# Shaping a minibinder against SufU

Our target is SufU, a zinc-dependent sulfurtransferase involved in bacterial iron–sulfur cluster assembly. The site spans its cysteine-bearing loops and neighboring helices, which face two helices of a 79-residue minibinder.

Target sequence: MSDLNQLYSEVIMEHYENSPHRRELKDATHKERGHNPLCGDDITIYLKMNGDIIEDASFTGHGCAISQASTSMMIDLIKGKDKKEALRLVQEFIDMIHKKDVNLDELGDAQVLHGVSDFPARVKCALLAWKTLQEIL

Starting binder: NEFEKMLERADKFHKQIAKFVEKGKLTEKDRKQAFKLEFKIDILLMKMQRNPENSDKIIKELEELFTELEKILSKYENQ

Structure prediction before any mutation:
Amino acid sequence: MSDLNQLYSEVIMEHYENSPHRRELKDATHKERGHNPLCGDDITIYLKMNGDIIEDASFTGHGCAISQASTSMMIDLIKGKDKKEALRLVQEFIDMIHKKDVNLDELGDAQVLHGVSDFPARVKCALLAWKTLQEIL
Amino acid sequence: NEFEKMLERADKFHKQIAKFVEKGKLTEKDRKQAFKLEFKIDILLMKMQRNPENSDKIIKELEELFTELEKILSKYENQ
Repeated sequence: MSDLNQLYSEVIMEHYENSPHRRELKDATHKERGHNPLCGDDITIYLKMNGDIIEDASFTGHGCAISQASTSMMIDLIKGKDKKEALRLVQEFIDMIHKKDVNLDELGDAQVLHGVSDFPARVKCALLAWKTLQEIL
Repeated sequence: NEFEKMLERADKFHKQIAKFVEKGKLTEKDRKQAFKLEFKIDILLMKMQRNPENSDKIIKELEELFTELEKILSKYENQ
């Protein structure tokens, strides 16, 4: 019998250890640092914007597994989207973490972070990248 | 209850890890290992919350992870 939490932990660990988005983006048009000293999270998000379209995105830095995986999942979700749709998806993720009803399917892999809402100390870890993206856009 | 006790212990480690990371005290190897152990603890706490009838085995695993994490962090406690 496979435990659903086991499947989610594997998705989180894959993003933490093997994100293809963990790289500097030399042609970035925008970058922003997200720093949460209460969790030891220090990330930088890079975007290559073409008008309102997010053509490419990446991140560097360090932090807990949840913040790193959340960043990777966010980038998977927003690449290719326009600014308005990306901000809509950011708000849906924030709403999910705050225990509001959302369309989980729209969040892709990031939906696996739903359970973080039960662990207040980890909420800021999960949200850091998404709040940082809001500051860029 | 046992879940709340384990959660409080995990929270103390979480704050300690963050403090040491922010001060630049941990080596890269120890930082990565501490964050990995913390994640394993988080997963076990999620399992314990959802399936309390299996908590004795989970508590034993948590105690082992807490011990490993303490071993790493104790190297940095004497400043």

Every structure and every change in binding here is computed; none is measured. Each variant is built on the current lead, initially the starting binder, and compared with it.

## 1. Positions 35 and 39

We begin with leucine in place of Phe35 and lysine in place of Phe39. Phe35 rests on the target's Gly63 and Cys64, and Phe39 on its Ser9, Ile12, Met13 and Ala65. The calculation strongly disfavors the pair and finds no reliable binding arrangement. Burying lysine's charge in a largely nonpolar patch is a plausible cause.

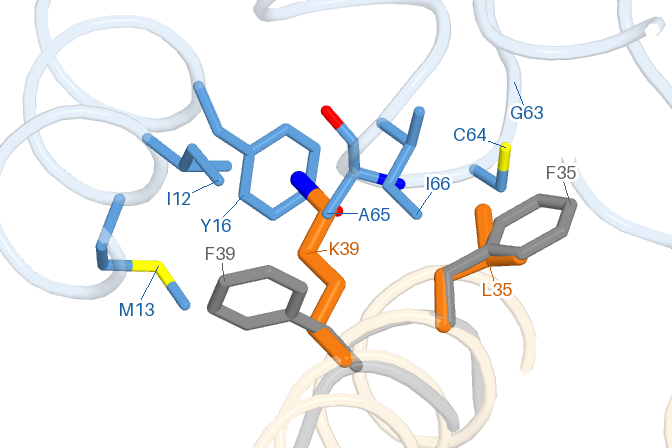
Leu35 and Lys39 overlaid on the earlier pose near SufU's Cys64 and Met13, with old side chains gray, new ones orange and target residues blue. Dashes in these pictures mark polar contacts in a single prediction; only those that persist from model to model count as bonds in the text.

## 2. Positions 7 and 14

Next comes valine in place of Leu7, which touches SufU's Phe119, and aspartate in place of His14, which meets its Cys39 and hydrogen-bonds to its Arg122. This variant ranks far lower and cannot be placed with confidence. Both shorter side chains may fail to reach their partners.

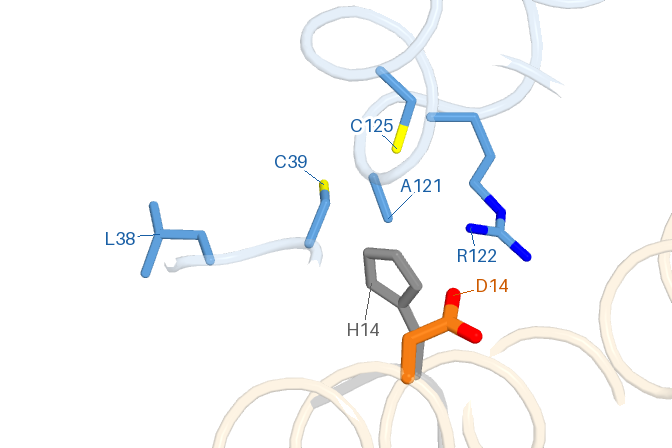
Asp14 overlaid on the earlier pose, near SufU's Cys39 and Arg122.

## 3. Positions 21 and 22

Now consider glutamate in place of Val21 and serine in place of Glu22. The valine contacts the target's Gly40, and Glu22 its His35 and Pro37. By the model, binding is much less likely. The binder shifts, Glu21 hydrogen-bonds to target His62, and Ser22 only grazes that histidine. The original pair probably helps position the first helix.

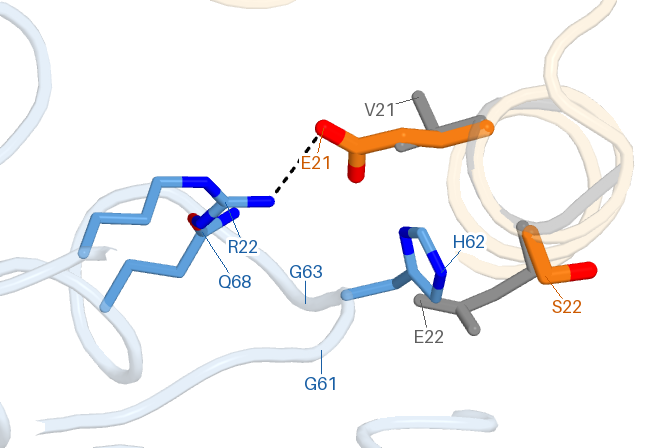
Glu21 and Ser22 near SufU's His62, with the old binder overlaid on the new pose.

## 4. Positions 11 and 21

Here we have lysine in place of Asp11, which skims SufU's Ala121, and alanine in place of Val21, against its Gly40. The combination is predicted to be strongly deleterious, and no dependable pose emerges. Target Arg122 might repel the lysine, while alanine offers less packing surface.

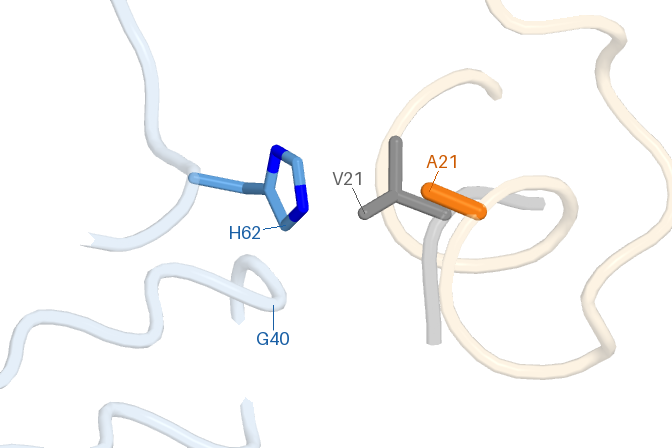
Alanine in place of Val21, near SufU's Gly40 and His62.

## 5. Position 35

Take a single mutation, tryptophan in place of Phe35, whose ring lies on the target's Gly63 and Cys64. The calculation favors it, and it becomes the current lead. Trp35 keeps those contacts and adds target Gly40 and His62. Glycines leave the backbone accessible, which likely suits a broad, flat ring.

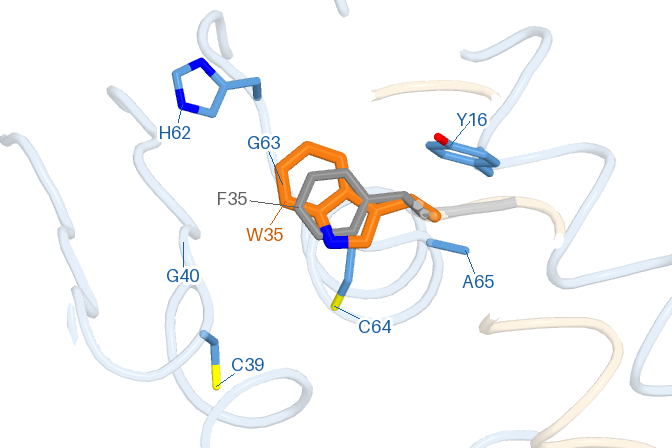
Tryptophan in place of Phe35, among SufU's Gly40, His62, Gly63 and Cys64.

## 6. Positions 31 and 39

This variant has serine in place of Arg31, which leans on SufU's His62, and valine in place of Phe39, on the nonpolar patch. It ranks lower. Ser31 loses the histidine, and Val39 retains only target Ile12 and Met13. Reduced packing at either position could be responsible.

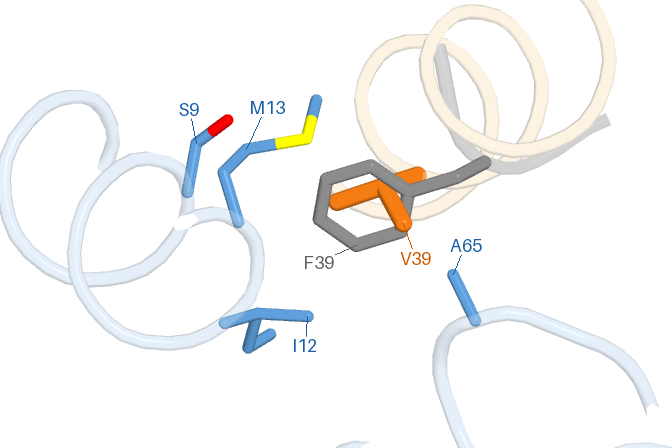
Valine in place of Phe39, near SufU's Ile12, Met13 and Ala65.

## 7. Position 43

What about methionine in place of Ile43, which touches the target's Ser9? The mutation is predicted to be neutral, and the current lead stays. Methionine meets the same serine, so its extra reach apparently adds little.

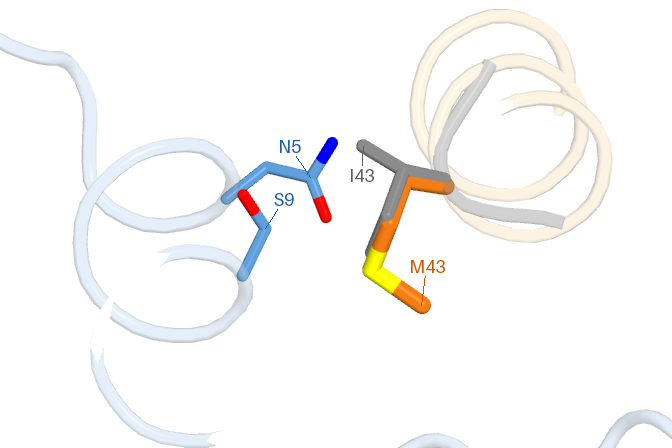
Methionine in place of Ile43, near SufU's Asn5 and Ser9.

## 8. Positions 38 and 46

We turn to glutamine in place of Glu38, which forms a salt bridge with SufU's Arg122, and tyrosine in place of Met46, against its Phe119. The calculation shows no clear preference, so neither is kept. Tyr46 preserves the packing and Gln38 loses the bridge. A new bridge from binder Arg50 to target Asp118 may compensate.

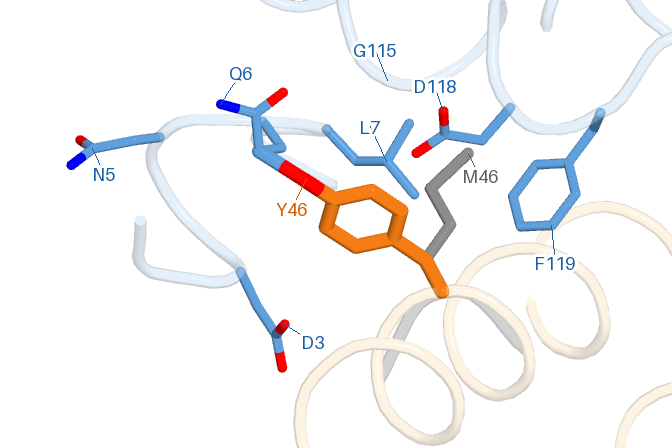
Tyrosine in place of Met46, near SufU's Asp118 and Phe119.

## 9. Positions 35 and 45

Next is tyrosine in place of Trp35, which covers the target's cysteine loops, with serine in place of Leu45, which contacts its Phe119. The variant ranks about level and is set aside. Tyr35 hydrogen-bonds to the backbone of target Cys39 and Gly40, perhaps offsetting the packing lost around Phe119.

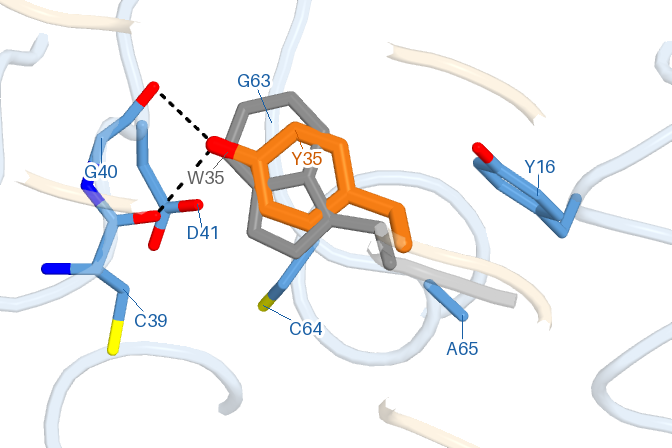
Tyrosine in place of Trp35, near SufU's Cys39, Gly40 and Cys64.

## 10. Positions 21 and 39

Consider methionine in place of Val21, beside SufU's Gly40, and glutamine in place of Phe39, over its Ile12 and Met13. This pair is heavily disfavored by the calculation, which leaves the binder's placement uncertain. Methionine may crowd the loop, or the polar amide may suit the patch poorly.

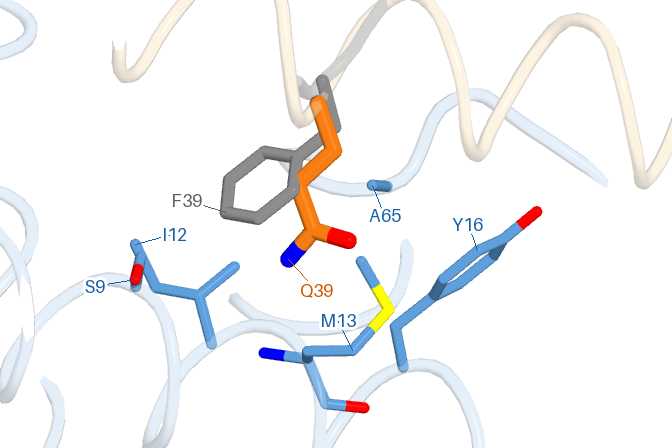
Gln39 overlaid on the earlier pose, near SufU's Ile12 and Met13.

## 11. Positions 15 and 42

Now we have phenylalanine in place of Lys15, which has no consistent partner, and leucine in place of Asp42, salt-bridged to the target's Arg122. Together they are predicted to be beneficial, and both join the current lead. Phe15 settles on target Ala121, and Leu42 on target Ile66 and Phe119. The added nonpolar packing seems to outweigh the lost bridge and some lost contacts at binder Trp35.

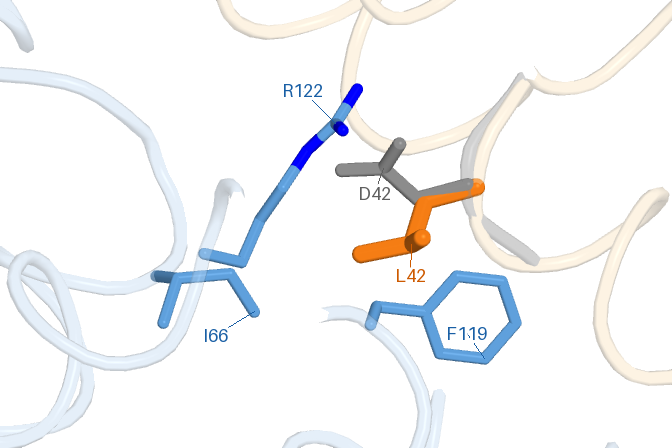
Leucine in place of Asp42, among SufU's Ile66, Phe119 and Arg122.

## 12. Positions 31 and 32

Here is histidine in place of Arg31, against SufU's His62, with glutamine in place of Lys32, which brushes its Tyr16. This variant is less likely to bind, by the model. Both residues keep the same partners, so the contacts do not explain the drop.

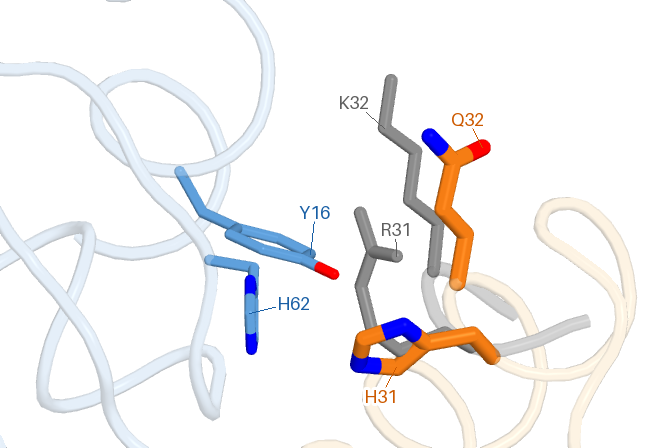
The new His31 and Gln32, near SufU's His62 and Tyr16.

## 13. Positions 32 and 38

Take leucine in place of Lys32, at the edge of the target's Tyr16, and methionine in place of Glu38, paired with its Arg122. The calculation disfavors this variant. Leu32's backbone hydrogen-bonds to the tyrosine, while Met38 hardly meets the arginine. Losing the salt bridge with no replacement may be the cost.

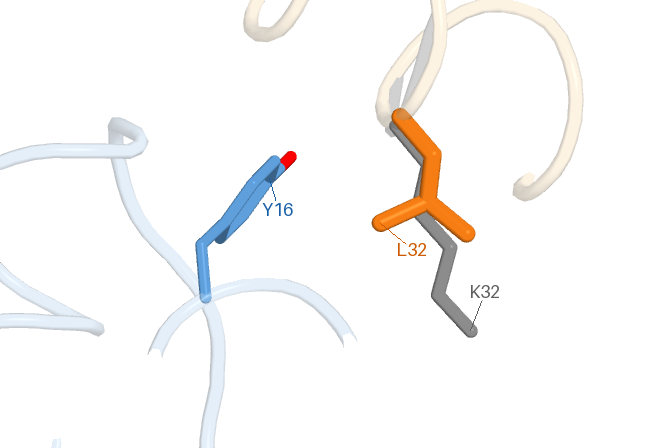
Leucine in place of Lys32, beside SufU's Tyr16.

## 14. Positions 15 and 38

This time, isoleucine in place of Phe15 accompanies methionine in place of Glu38. The old residues engage SufU's Ala121 and Arg122, respectively. The variant ranks lower. Neither new side chain holds a lasting target contact, suggesting that the ring, the charge or both contribute.

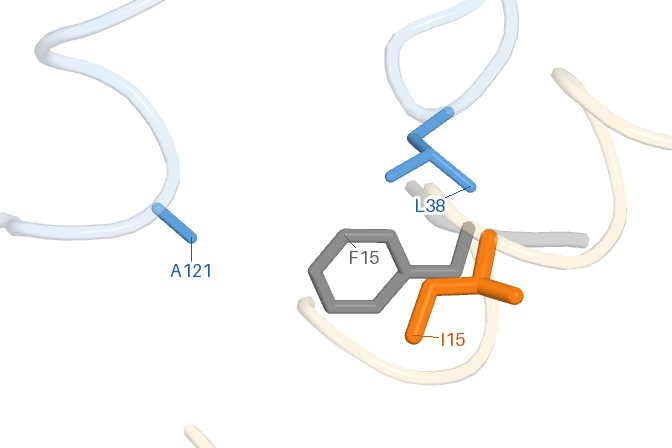
Isoleucine in place of Phe15, near SufU's Leu38 and Ala121.

## 15. Positions 38 and 47

Next we have aspartate in place of Glu38, the partner of target Arg122, and glutamate in place of Lys47, which just reaches target Asn5. The model finds this variant more likely to bind, making it the current lead. Asp38 keeps the salt bridge. Glu47 lies against SufU's Met1 and hydrogen-bonds to its Ser2 and Asn5. A carboxylate plausibly suits these donors, though neither mutation is tested alone.

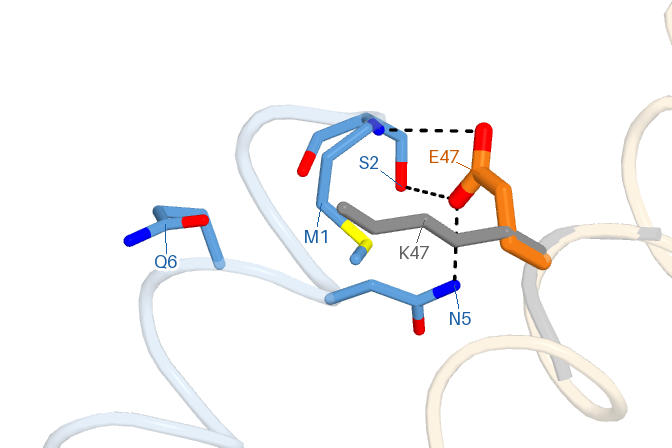
Glutamate in place of Lys47, near SufU's Met1, Ser2 and Asn5.

## 16. Positions 39 and 49

Consider asparagine in place of Phe39, whose patch now includes target Ile66, and leucine in place of Gln49, which grazes target Asp118 and Phe119. The pair is predicted to be deleterious. Leu49 packs against both its neighbors, but Asn39 retains only SufU's Met13 and Ala65. The gain probably cannot repay the loss of the ring.

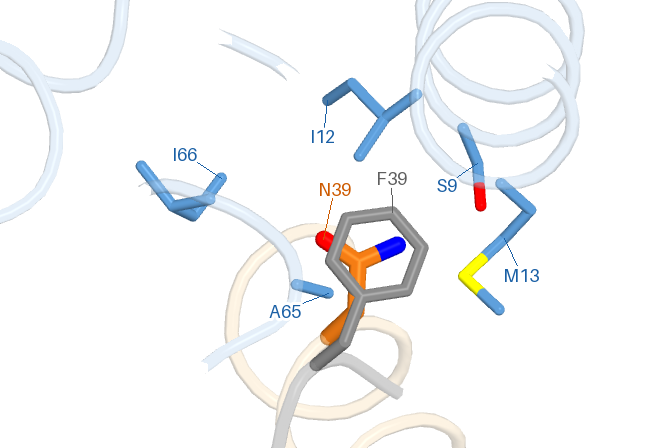
Asparagine in place of Phe39, near SufU's Met13, Ala65 and Ile66.

## 17. Position 43

Now comes valine in place of Ile43, which touches the target's Met1 and Ser9. The ranking is essentially unchanged, and isoleucine stays. Valine keeps both contacts, so the extra carbon appears dispensable.

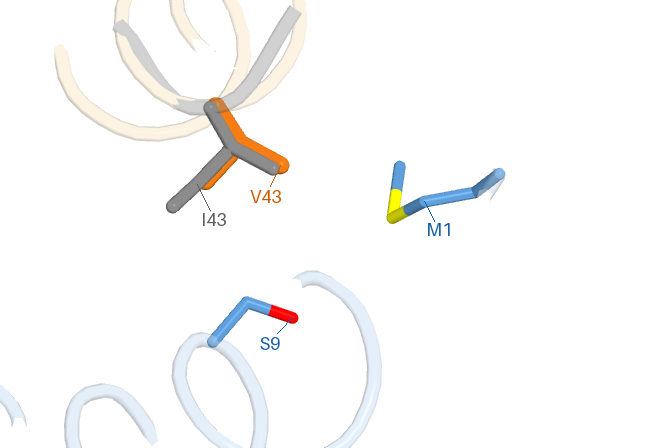
Valine in place of Ile43, near SufU's Met1 and Ser9.

## 18. Position 50

What about leucine in place of Arg50, which hydrogen-bonds to SufU's Asn5? It is predicted to be neutral and is not adopted. Leu50 only skims target Ser2, but the backbone of binder Ile43 now bonds to that asparagine, possibly making up the difference.

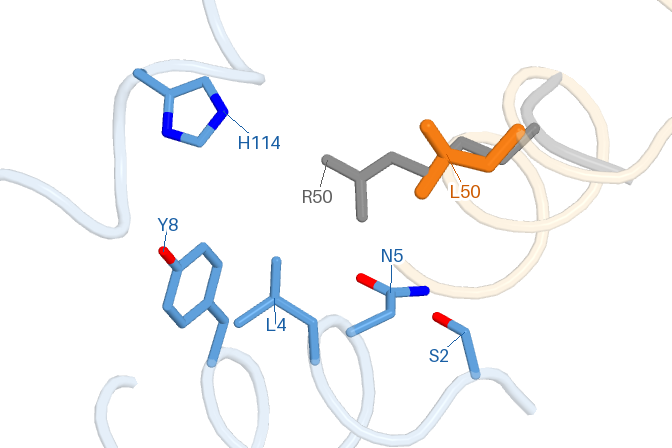
Leucine in place of Arg50, near SufU's Ser2 and Asn5.

## What SufU asks of a binder

The best design is variant 15, which carries the new Phe15, Trp35, Asp38, Leu42 and Glu47. It ranks far higher than the starting binder, and its interface is predicted with confidence.

Final binder: NEFEKMLERADKFHFQIAKFVEKGKLTEKDRKQAWKLDFKILILLMEMQRNPENSDKIIKELEELFTELEKILSKYENQ

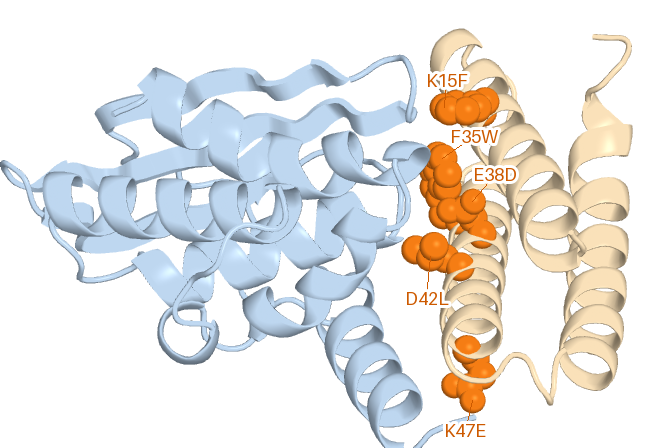
The final complex, with SufU pale blue, the binder pale orange and the mutated side chains as orange spheres.

On the binder's second helix, the predictions favor a broad aromatic ring at 35 against the target's cysteine loops, and phenylalanine at 39 on its Ile12–Met13 patch. They also favor leucine at 42 by SufU's Ile66 and Phe119, an acid at 38 facing its Arg122, and glutamate at 47 by its amino terminus. Positions 43 and 50 tolerate the mutations tried.

On the first helix, they favor His14, Phe15, Val21 and Glu22, covering the target's Cys39 loop and its Ala121 and Arg122. Most of this evidence comes from paired mutations, so individual roles remain inferences. With that caution, the predictions argue against smaller or polar residues at 39, methionine at 38, replacing Arg31, and disturbing the binder's loop contacts at 14, 21 and 22.